Target, an ester cyclase from Microbacteriaceae: MSDEENFELVRRFNQVPGKDLSVLDELVAPDFVVHGGNGLEVRGRESWRQFLLTAGEQFQGEDVESGIDELIGNGDLVAERWWIRTPVGIRRGITLHRVADGKLQEDWVVFEDIPADGATPPAAAS

Starting nanobody, numbered sequentially rather than by an antibody scheme: QVQLVESGGGLVQPGRSLRLSCAASGYIFFFFYAAWYRQAPGKQRELVASIFGDGTTNYADSVKGRFTISRDNGKNTVYLQMNSLKPEDTAVYYCNVGLGDYWGQGTQVTVSS

This is the structural model for those sequences.
């Protein structure tokens, strides 16, 4: 695939809705692997779907913005520099994507979290 | 499916220590923060301590200097070390992570003579 086709696959992957994850069948391989940093691995498209149904919700609300600052392609690889802004802070990261057969095959992710000034969890909760 | 399980509570005398654990079946280090709340009967849940991914911590004034929050990303576990316990620390303690409604069933801490 061309670099631009690979870039579009990455853009679609980043826009996957929080609760309608059927599009993952088009975007990632069945044996898709994410190396999430700190020794984390998520192996399999179904495991990734489950991750997005649970932990991923924090990044998919109306007060969440995200963007891609850079996409760089070389053959089967796409390097992506990205950010997510939430009410409690900013996550910034770099992902290296490996693409084959029109689908994401493997991701290597590093990121940092920067709390918003004065951000804390709510002082009281129901 | 993230599940949080709190443990380590109990009945202790004033001045003693307890260490609470919150084990996650999911991937807790993908959350921006983890926090401990507590709830006494008839009261609202109140924040006790929080820890963000960069290690930044915050504490309620009532526990500052006595309680320490920490986490072990390799074990998907968040801890609350509670020293110099007082009767007013008596409550059910709950773990919470991230921006979502992920709560455990809580662990009872009772500080009594």
């Amino acid at each position: 695939m061309s670099d631009e086709e690979n870039f579009e696959l990455v853009r679609r992957f980043n826009q996957v809705p929080g609760k309608d994850l059927s599009v993952l069948d088009e975007l990632v391989a069945p044996d898709f692997v994410v190396h999430g940093g700190n020794g984390l691995e998520v192996r399999g498209r179904e495991s990734w779907r489950q991750f997005l149904l649970t932990a991923g919700e924090q990044f998919q609300g109306e007060d969440v913005e995200s963007g891609i600052d850079e996409l760089i392609g070389n053959g089967d690889l796409v390097a992506e520099r990205w950010w997510i802004r939430t009410p409690v802070g900013i996550r910034r990261g770099i992902t290296l994507h490996r693409v084959a057969d029109g689908k994401l095959q493997e991701d290597w992710v590093v990121f940092e979290d920067i709390p918003a000034d004065g951000a804390t969890p709510p002082a009281a909760a129901s | 499916q993230v599940q949080l399980v709190e443990s380590g509570g109990g009945l202790v005398q004033p001045g003693r220590s307890l260490r609470l654990s919150c084990a996650a079946s999911g991937y807790i280090f993908f959350f921006f923060y983890a926090a401990w709340y507590r709830q006494a009967p008839g009261k609202q849940r109140e924040l006790v301590a929080s820890i963000f991914g960069d290690g930044t911590t915050n504490y309620a004034d009532s526990v500052k200097g006595r309680f320490t929050i920490s986490r072990d990303n390799g074990k998907n576990t968040v801890y609350l070390q509670m020293n110099s316990l007082k009767p007013e620390d008596t409550a059910v303690y709950y773990c919470n992570v991230g921006l979502g409604d992920y709560w455990g069933q809580g662990t009872q801490v009772t500080v009594s003579s």

The structures and binding effects described here, however plausible, are computed predictions and not measurements.

## Variant 1

Asp54Lys + Asn58Asp + Leu99Arg is predicted to weaken binding relative to the starting design, our first baseline. The original residues rest against target Pro115, Thr120 and Gln58, respectively. Each mutation changes charge, but the variant has no reliable modelled pose, so its new contacts are unknown and no single mutation can be blamed.

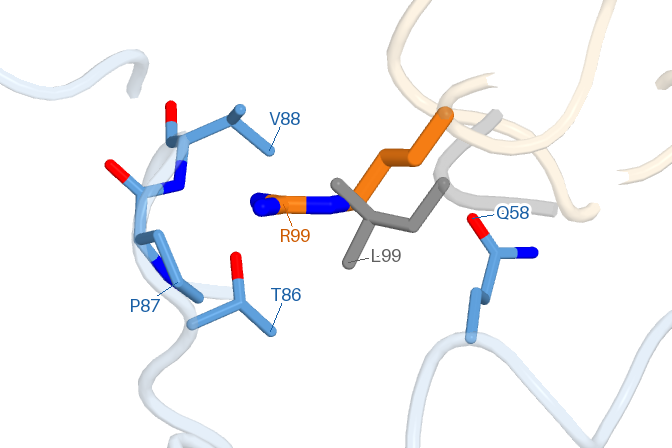
Leu99Arg overlaid on the baseline pose, with the old side chain gray, the new one orange, and target Gln58, Thr86, Pro87 and Val88 blue. Dashes in these pictures mark polar contacts in a single prediction; only those that persist from model to model count as bonds in the text.

## Variant 2

Predicted binding deteriorates after Phe29Leu + Phe30Val + Phe32Asp. In the baseline's first binding loop, CDR1, Phe29 and Phe30 cover target Leu40, while Phe32 sits among target Phe59, Val88, Ile90 and Arg91. The variant cannot be placed confidently, but removing three rings plausibly leaves much of this surface uncovered.

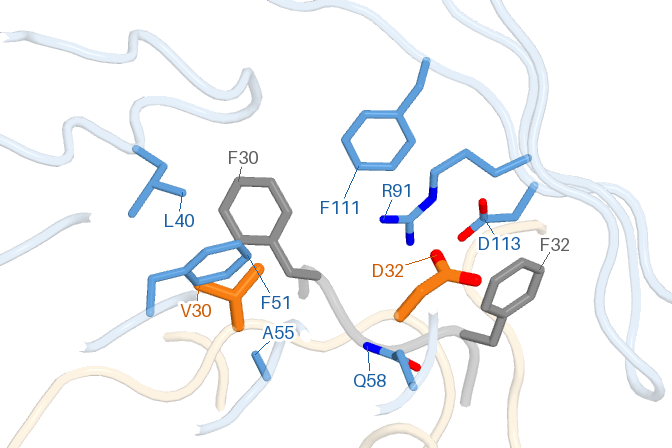
Phe32Asp and Phe30Val overlaid on the baseline pose, near target Leu40, Phe51 and Arg91.

## Variant 3

My read on Phe32Leu is a probable loss in predicted affinity. This single mutation isolates the ring lying against target Phe59, Val88 and Arg91. Leucine is also hydrophobic, so although its placement is uncertain, the site seems to need phenylalanine's size or flat shape.

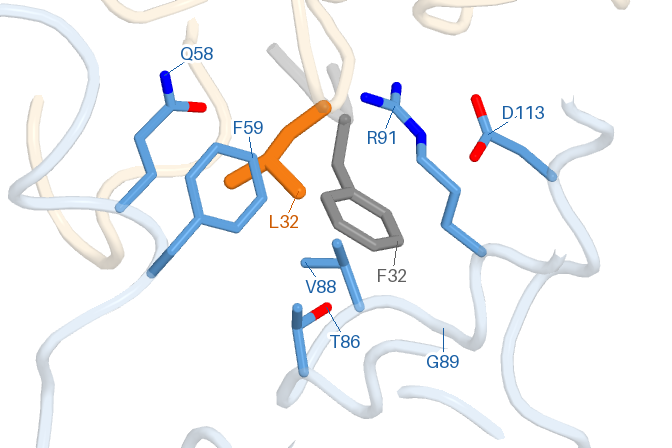
Phe32Leu among target Phe59, Val88 and Arg91.

## Variant 4

With Phe32Asp + Gly53Arg + Leu99Phe, the binder is computed to bind far more weakly than the baseline. No dependable pose emerges. Besides losing the Phe32 ring, it gains bulk where Gly53 grazes target Asp113 and Leu99 meets target Gln58, so crowding may contribute.

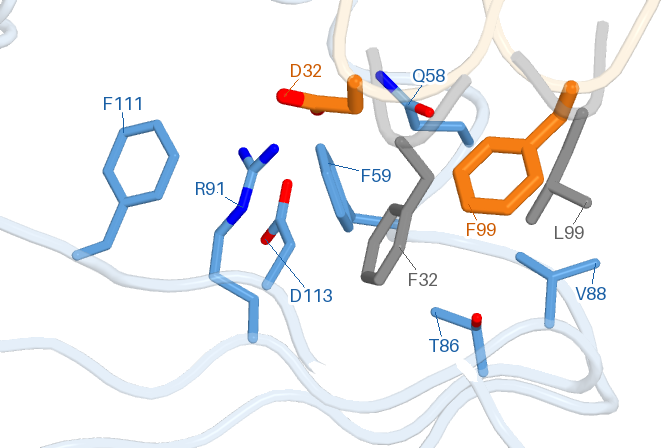
Phe32Asp and Leu99Phe overlaid on the baseline pose, near target Gln58, Phe59 and Val88.

## Variant 5

The predicted change in binding for Phe30Pro + Asp54Thr + Gly100Arg is a decrease. Baseline Phe30 makes backbone hydrogen bonds to target Gln58 and Arg91, Asp54 touches target Pro115, and Gly100 has no steady partner. Proline restricts the backbone and lacks an amide hydrogen, which could distort CDR1, though no trustworthy pose confirms this.

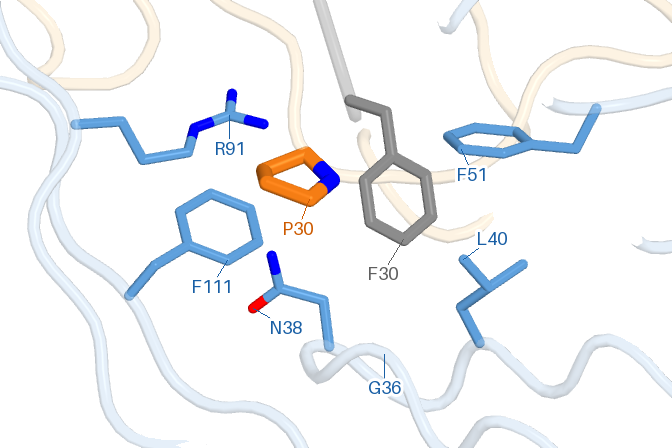
Phe30Pro overlaid on the baseline pose, near target Leu40, Phe51 and Arg91.

## Variant 6

If Phe31Ile + Phe32Leu + Ala35Thr is made, binding is expected to be poorer. Baseline Phe31 lies against target Ala55 and Gln58, and binder Ala35 against target Pro121. The new contacts are unresolved, and since Phe32Leu is unfavorable alone, we learn little about its companions.

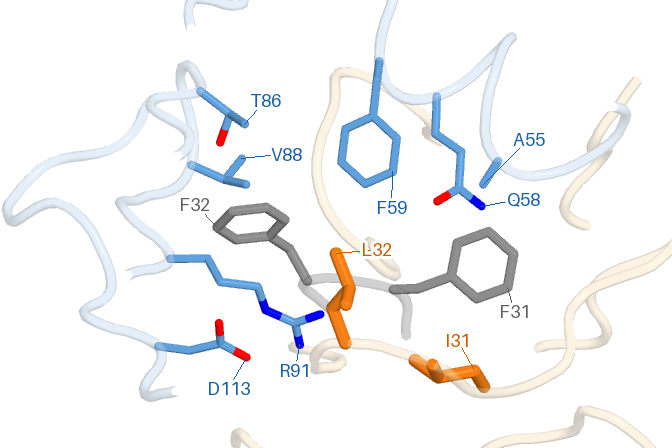
Phe32Leu and Phe31Ile beside target Ala55, Gln58 and Phe59.

## Variant 7

Leu99Met weakens modelled binding. Leu99, in the binder's CDR3, leans on target Gln58. Methionine stays nonpolar but is unbranched and more flexible, so it may fit less snugly, although the pose is too uncertain to tell.

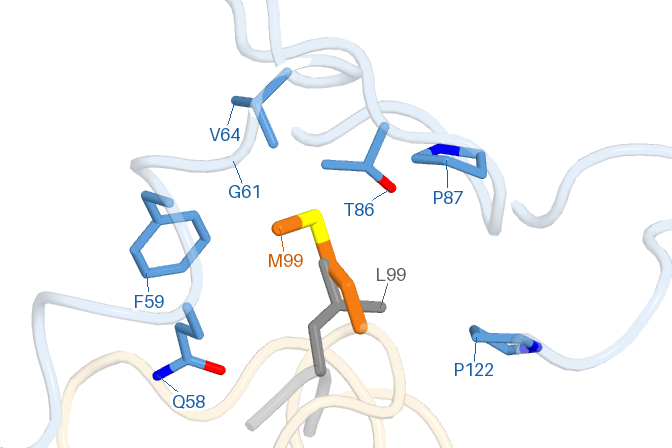
Leu99Met near target Gln58, Phe59 and Thr86.

## Variant 8

After Leu99Glu, computed binding deteriorates. A carboxylate replaces the hydrocarbon beside target Gln58, and the variant has no convincing placement. The cost of stripping water from a charge is one possible reason, and repulsion from target Glu57 is another.

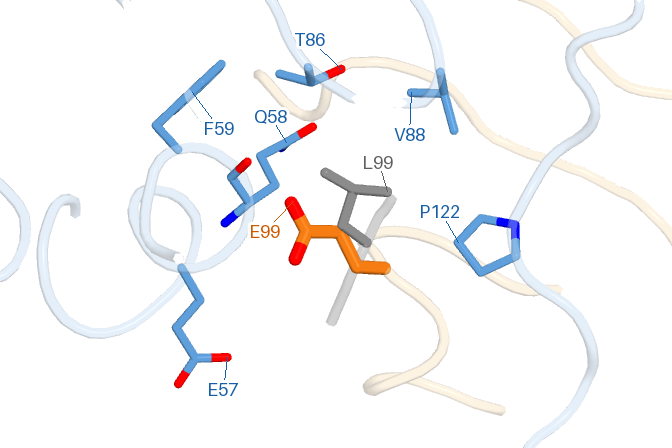
Leu99Glu near target Glu57, Gln58 and Phe59.

## Variant 9

I read Phe30Leu + Phe31Tyr + Phe32Tyr as a large loss in predicted affinity. The original rings reach from target Leu40 past Ala55 to Phe59. Tyrosine keeps the ring at binder position 32 but adds a hydroxyl that this site may not accommodate. With three mutations and no firm pose, that remains a guess.

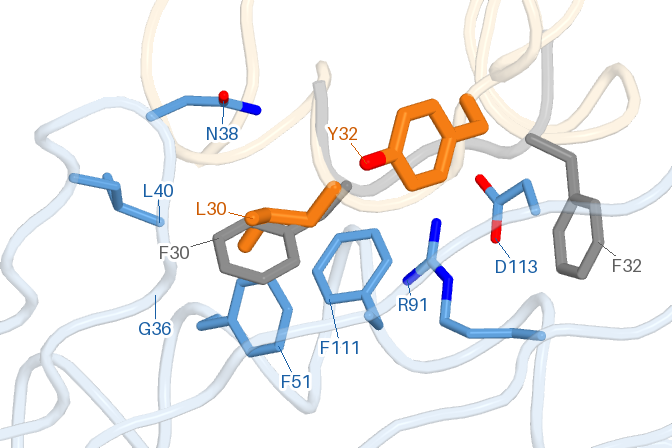
Phe32Tyr and Phe30Leu overlaid on the baseline pose, near target Leu40, Arg91 and Phe111.

## Variant 10

Carrying Phe29Ile + Phe52Pro + Asn58Gly, the binder is predicted to bind far more weakly than the baseline. The replaced residues touch target Asn38 and Leu40, Pro115 and Pro121, and Thr120, respectively. New contacts cannot be assigned, but proline and glycine both remove packing surface and could reshape CDR2.

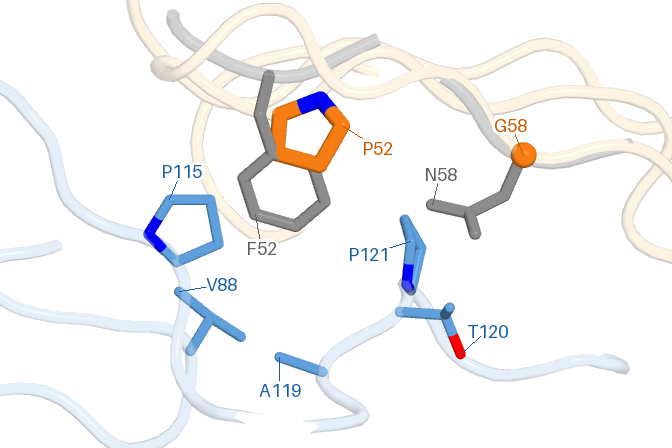
Phe52Pro and Asn58Gly overlaid on the baseline pose, near target Pro115, Thr120 and Pro121.

## Variant 11

For Phe32Asp, the computed effect on binding is a decrease. Its pose is unsettled, but aspartate is too small and polar to reproduce the ring's packing against target Phe59, Val88 and Ile90. Any attraction to target Arg91 apparently fails to compensate.

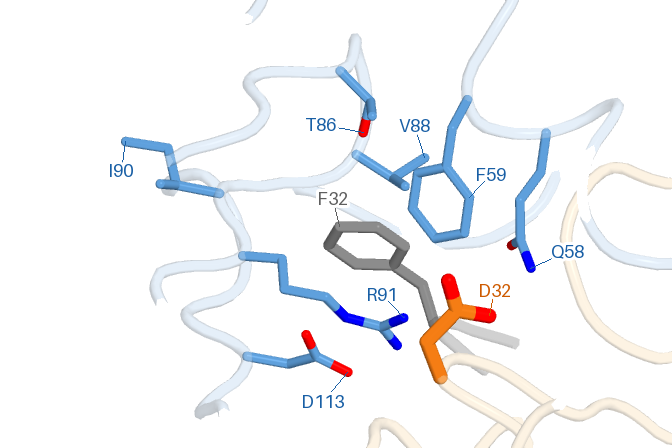
Phe32Asp overlaid on the baseline pose, among target Phe59, Val88, Arg91 and Asp113.

## Variant 12

If Phe52Met is introduced, binding is expected to be poorer. Binder Phe52 contacts target Pro115 and Pro121, and aromatic faces generally stack well against proline rings. Methionine would give up that stacking, though its own position is not reliably modelled.

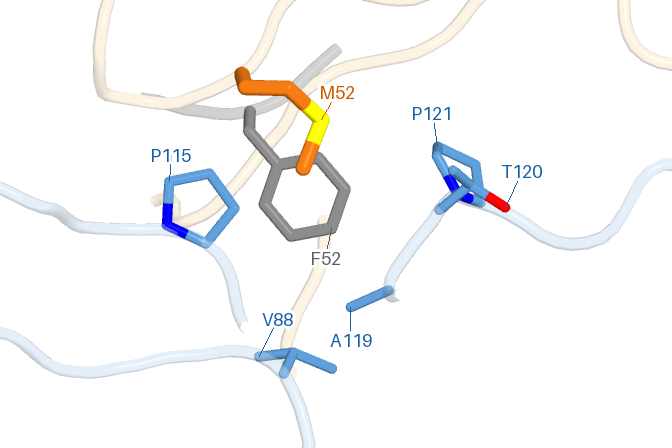
Phe52Met near target Val88, Pro115 and Pro121.

## Variant 13

Tyr33Gly + Asn58Ser + Gly98Thr is predicted to weaken binding. The first two mutations trim side chains touching target Pro121 and Thr120, while the third adds bulk near target Gln58. Without a credible pose, lost packing cannot be distinguished from crowding.

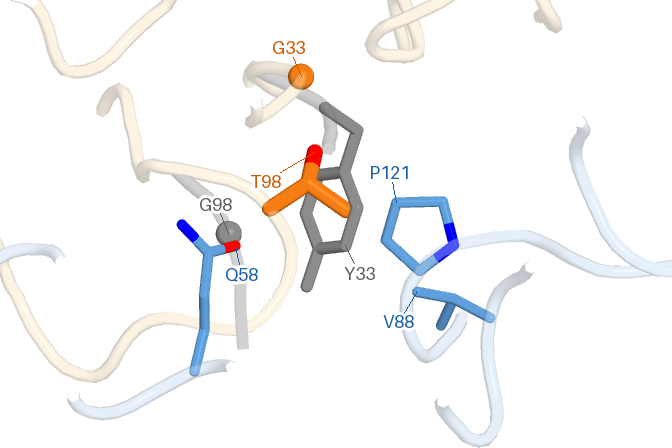
Tyr33Gly and Gly98Thr overlaid on the baseline pose, near target Gln58, Val88 and Pro121.

## Variant 14

Predicted binding after Phe30Gly + Tyr33Arg + Asp101Lys improves greatly, and this variant replaces the starting design as the baseline. Binder position 30 gives up its packing against target Leu40, Phe51 and Phe111, and position 33 trades target Pro121 for Val88. Lys101 forms a salt bridge with target Glu57, where Asp101 had no steady contact.

The whole pose shifts too. Binder Phe52 reaches target Asp113, and the Gly53 backbone hydrogen-bonds to target Asn38, while binder Tyr37 loses its hydrogen bond to target Pro122. Better charge pairing and a more flexible CDR1 may permit this reseating, but the credit belongs to the set.

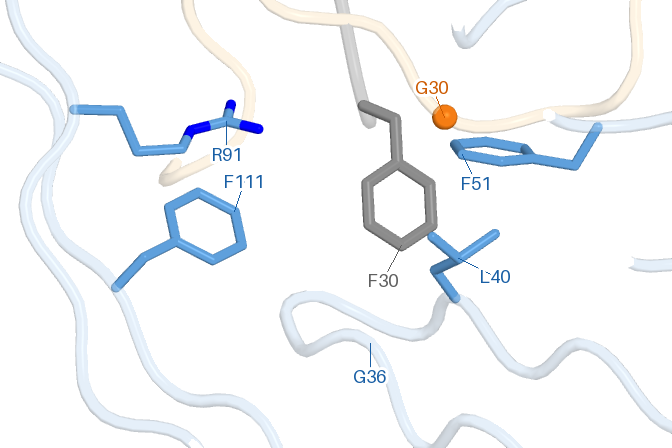
Phe30Gly beside target Leu40, Phe51 and Phe111.

## Variant 15

My reading of Phe32Asn + Gly53Tyr + Asp54Lys is a large loss in modelled affinity. Baseline Asp54 lies near the like charge of target Asp113, which makes lysine look attractive. However, binder Gly53 and Asp54 both hydrogen-bond to that residue, and the Phe32 ring disappears too. Either disruption could matter, and the new arrangement is undetermined.

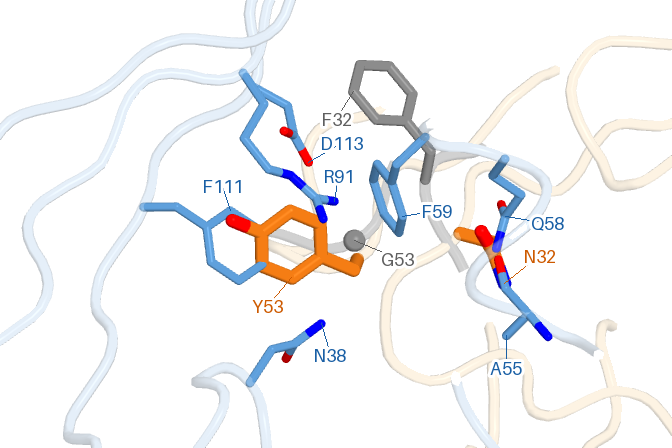
Phe32Asn and Gly53Tyr overlaid on the baseline pose, near target Asn38, Phe59 and Asp113.

## Variant 16

With Gly30Pro + Arg33Tyr + Lys101Ser, the binder is computed to bind far more weakly than the baseline. Serine cannot keep the salt bridge to target Glu57, tyrosine replaces the arginine against target Val88, and proline stiffens CDR1. No reliable pose results, but together they plausibly undo the gain of variant 14.

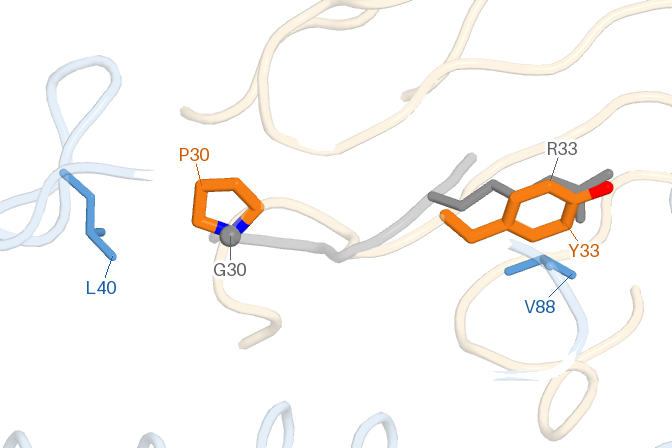
Gly30Pro and Arg33Tyr near target Leu40 and Val88.

## Variant 17

The predicted change in binding for Phe29Ser + Phe31Tyr + Gly100Arg is an increase, and all three join the baseline. Ser29 only skims target Leu40, which Phe29 covered. Tyr31 settles against target Ala55, where Phe31 had little contact left, and Arg100 brushes target Pro87 and Val88.

Notice that binder Lys101 loses its salt bridge to target Glu57, so that pairing appears dispensable. These contact changes do not clearly explain the gain.

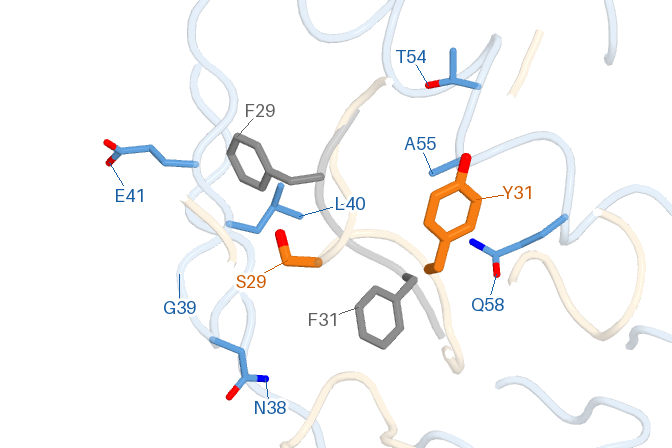
Phe31Tyr and Phe29Ser near target Leu40, Ala55 and Gln58.

## Variant 18

If Tyr27Thr is made, binding is expected to be better, and the mutation is carried forward. Tyr27 lies against target Leu40, Val42 and Phe51, whereas threonine only grazes Leu40. Elsewhere, binder Leu99 gains packing against target Phe59, and binder Arg100 against target Val88. The smaller side chain may let CDR3 sit closer, which shows why you should look beyond the mutated position.

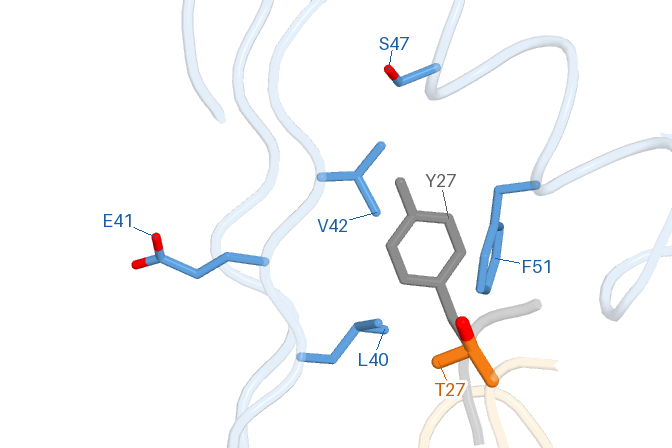
Tyr27Thr beside target Leu40, Val42 and Phe51.

## Variant 19

Tyr31Asp + Asp54Tyr + Leu99Ile greatly weakens predicted binding and is not kept. Asp31 leaves target Ala55 and forms a salt bridge with target Arg91. Tyr54 gives up the hydrogen bonds to target Asp113 and moves toward target Gly36 and Leu40, while Ile99 trades target Phe59 and Thr86 for Gln58 and Val88.

In this shifted pose, binder Gly30 and Phe32 lose their backbone hydrogen bonds to target Gln58, and the Phe32 ring leaves target Phe59. The new contacts apparently cannot repay that displacement.

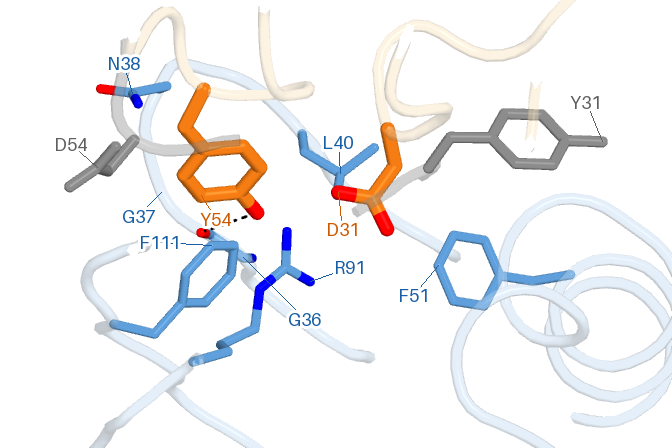
Asp54Tyr and Tyr31Asp near target Gly36, Leu40, Phe51 and Arg91.

## What the predictions favor

The best design is variant 18, which carries Tyr27Thr + Phe29Ser + Phe30Gly + Phe31Tyr + Tyr33Arg + Gly100Arg + Asp101Lys. Its interface is confidently modelled, and its predicted binding is far better than the starting design's.

Final sequence: QVQLVESGGGLVQPGRSLRLSCAASGTISGYFRAAWYRQAPGKQRELVASIFGDGTTNYADSVKGRFTISRDNGKNTVYLQMNSLKPEDTAVYYCNVGLRKYWGQGTQVTVSS

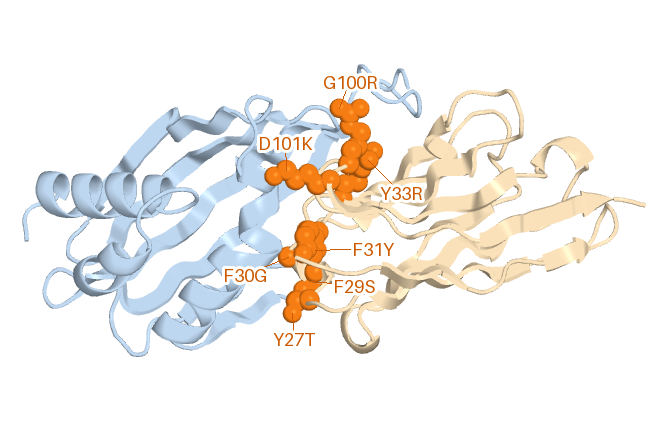
The final complex, with the target pale blue, the binder pale orange and side chains that differ from the start as orange spheres.

The predictions most clearly favor phenylalanine at binder position 32, with its ring among target Phe59, Val88 and Ile90 and its backbone bonded to target Gln58 and Arg91. Single mutations also support an aromatic residue at 52 and leucine at 99, which in the final model meet target Pro115 and Phe59, respectively. Binder Gly53 and Asp54 supply hydrogen bonds to target Asp113, though neither is tested alone.

Around this core, the predictions favor small residues at binder positions 27, 29 and 30, tyrosine at 31 against target Ala55, arginines at 33 and 100 against target Val88, and Lys101 and Tyr102 hydrogen-bonding to target Glu57. Of these choices, only Thr27 is isolated by a variant. They disfavor replacing Phe32, removing the ring at 52, or putting methionine or glutamate at 99, and every combination that adds a loop proline fares worse. Piling aromatic rings onto target Leu40 appears less useful than keeping Phe32 and Leu99 seated against target Phe59.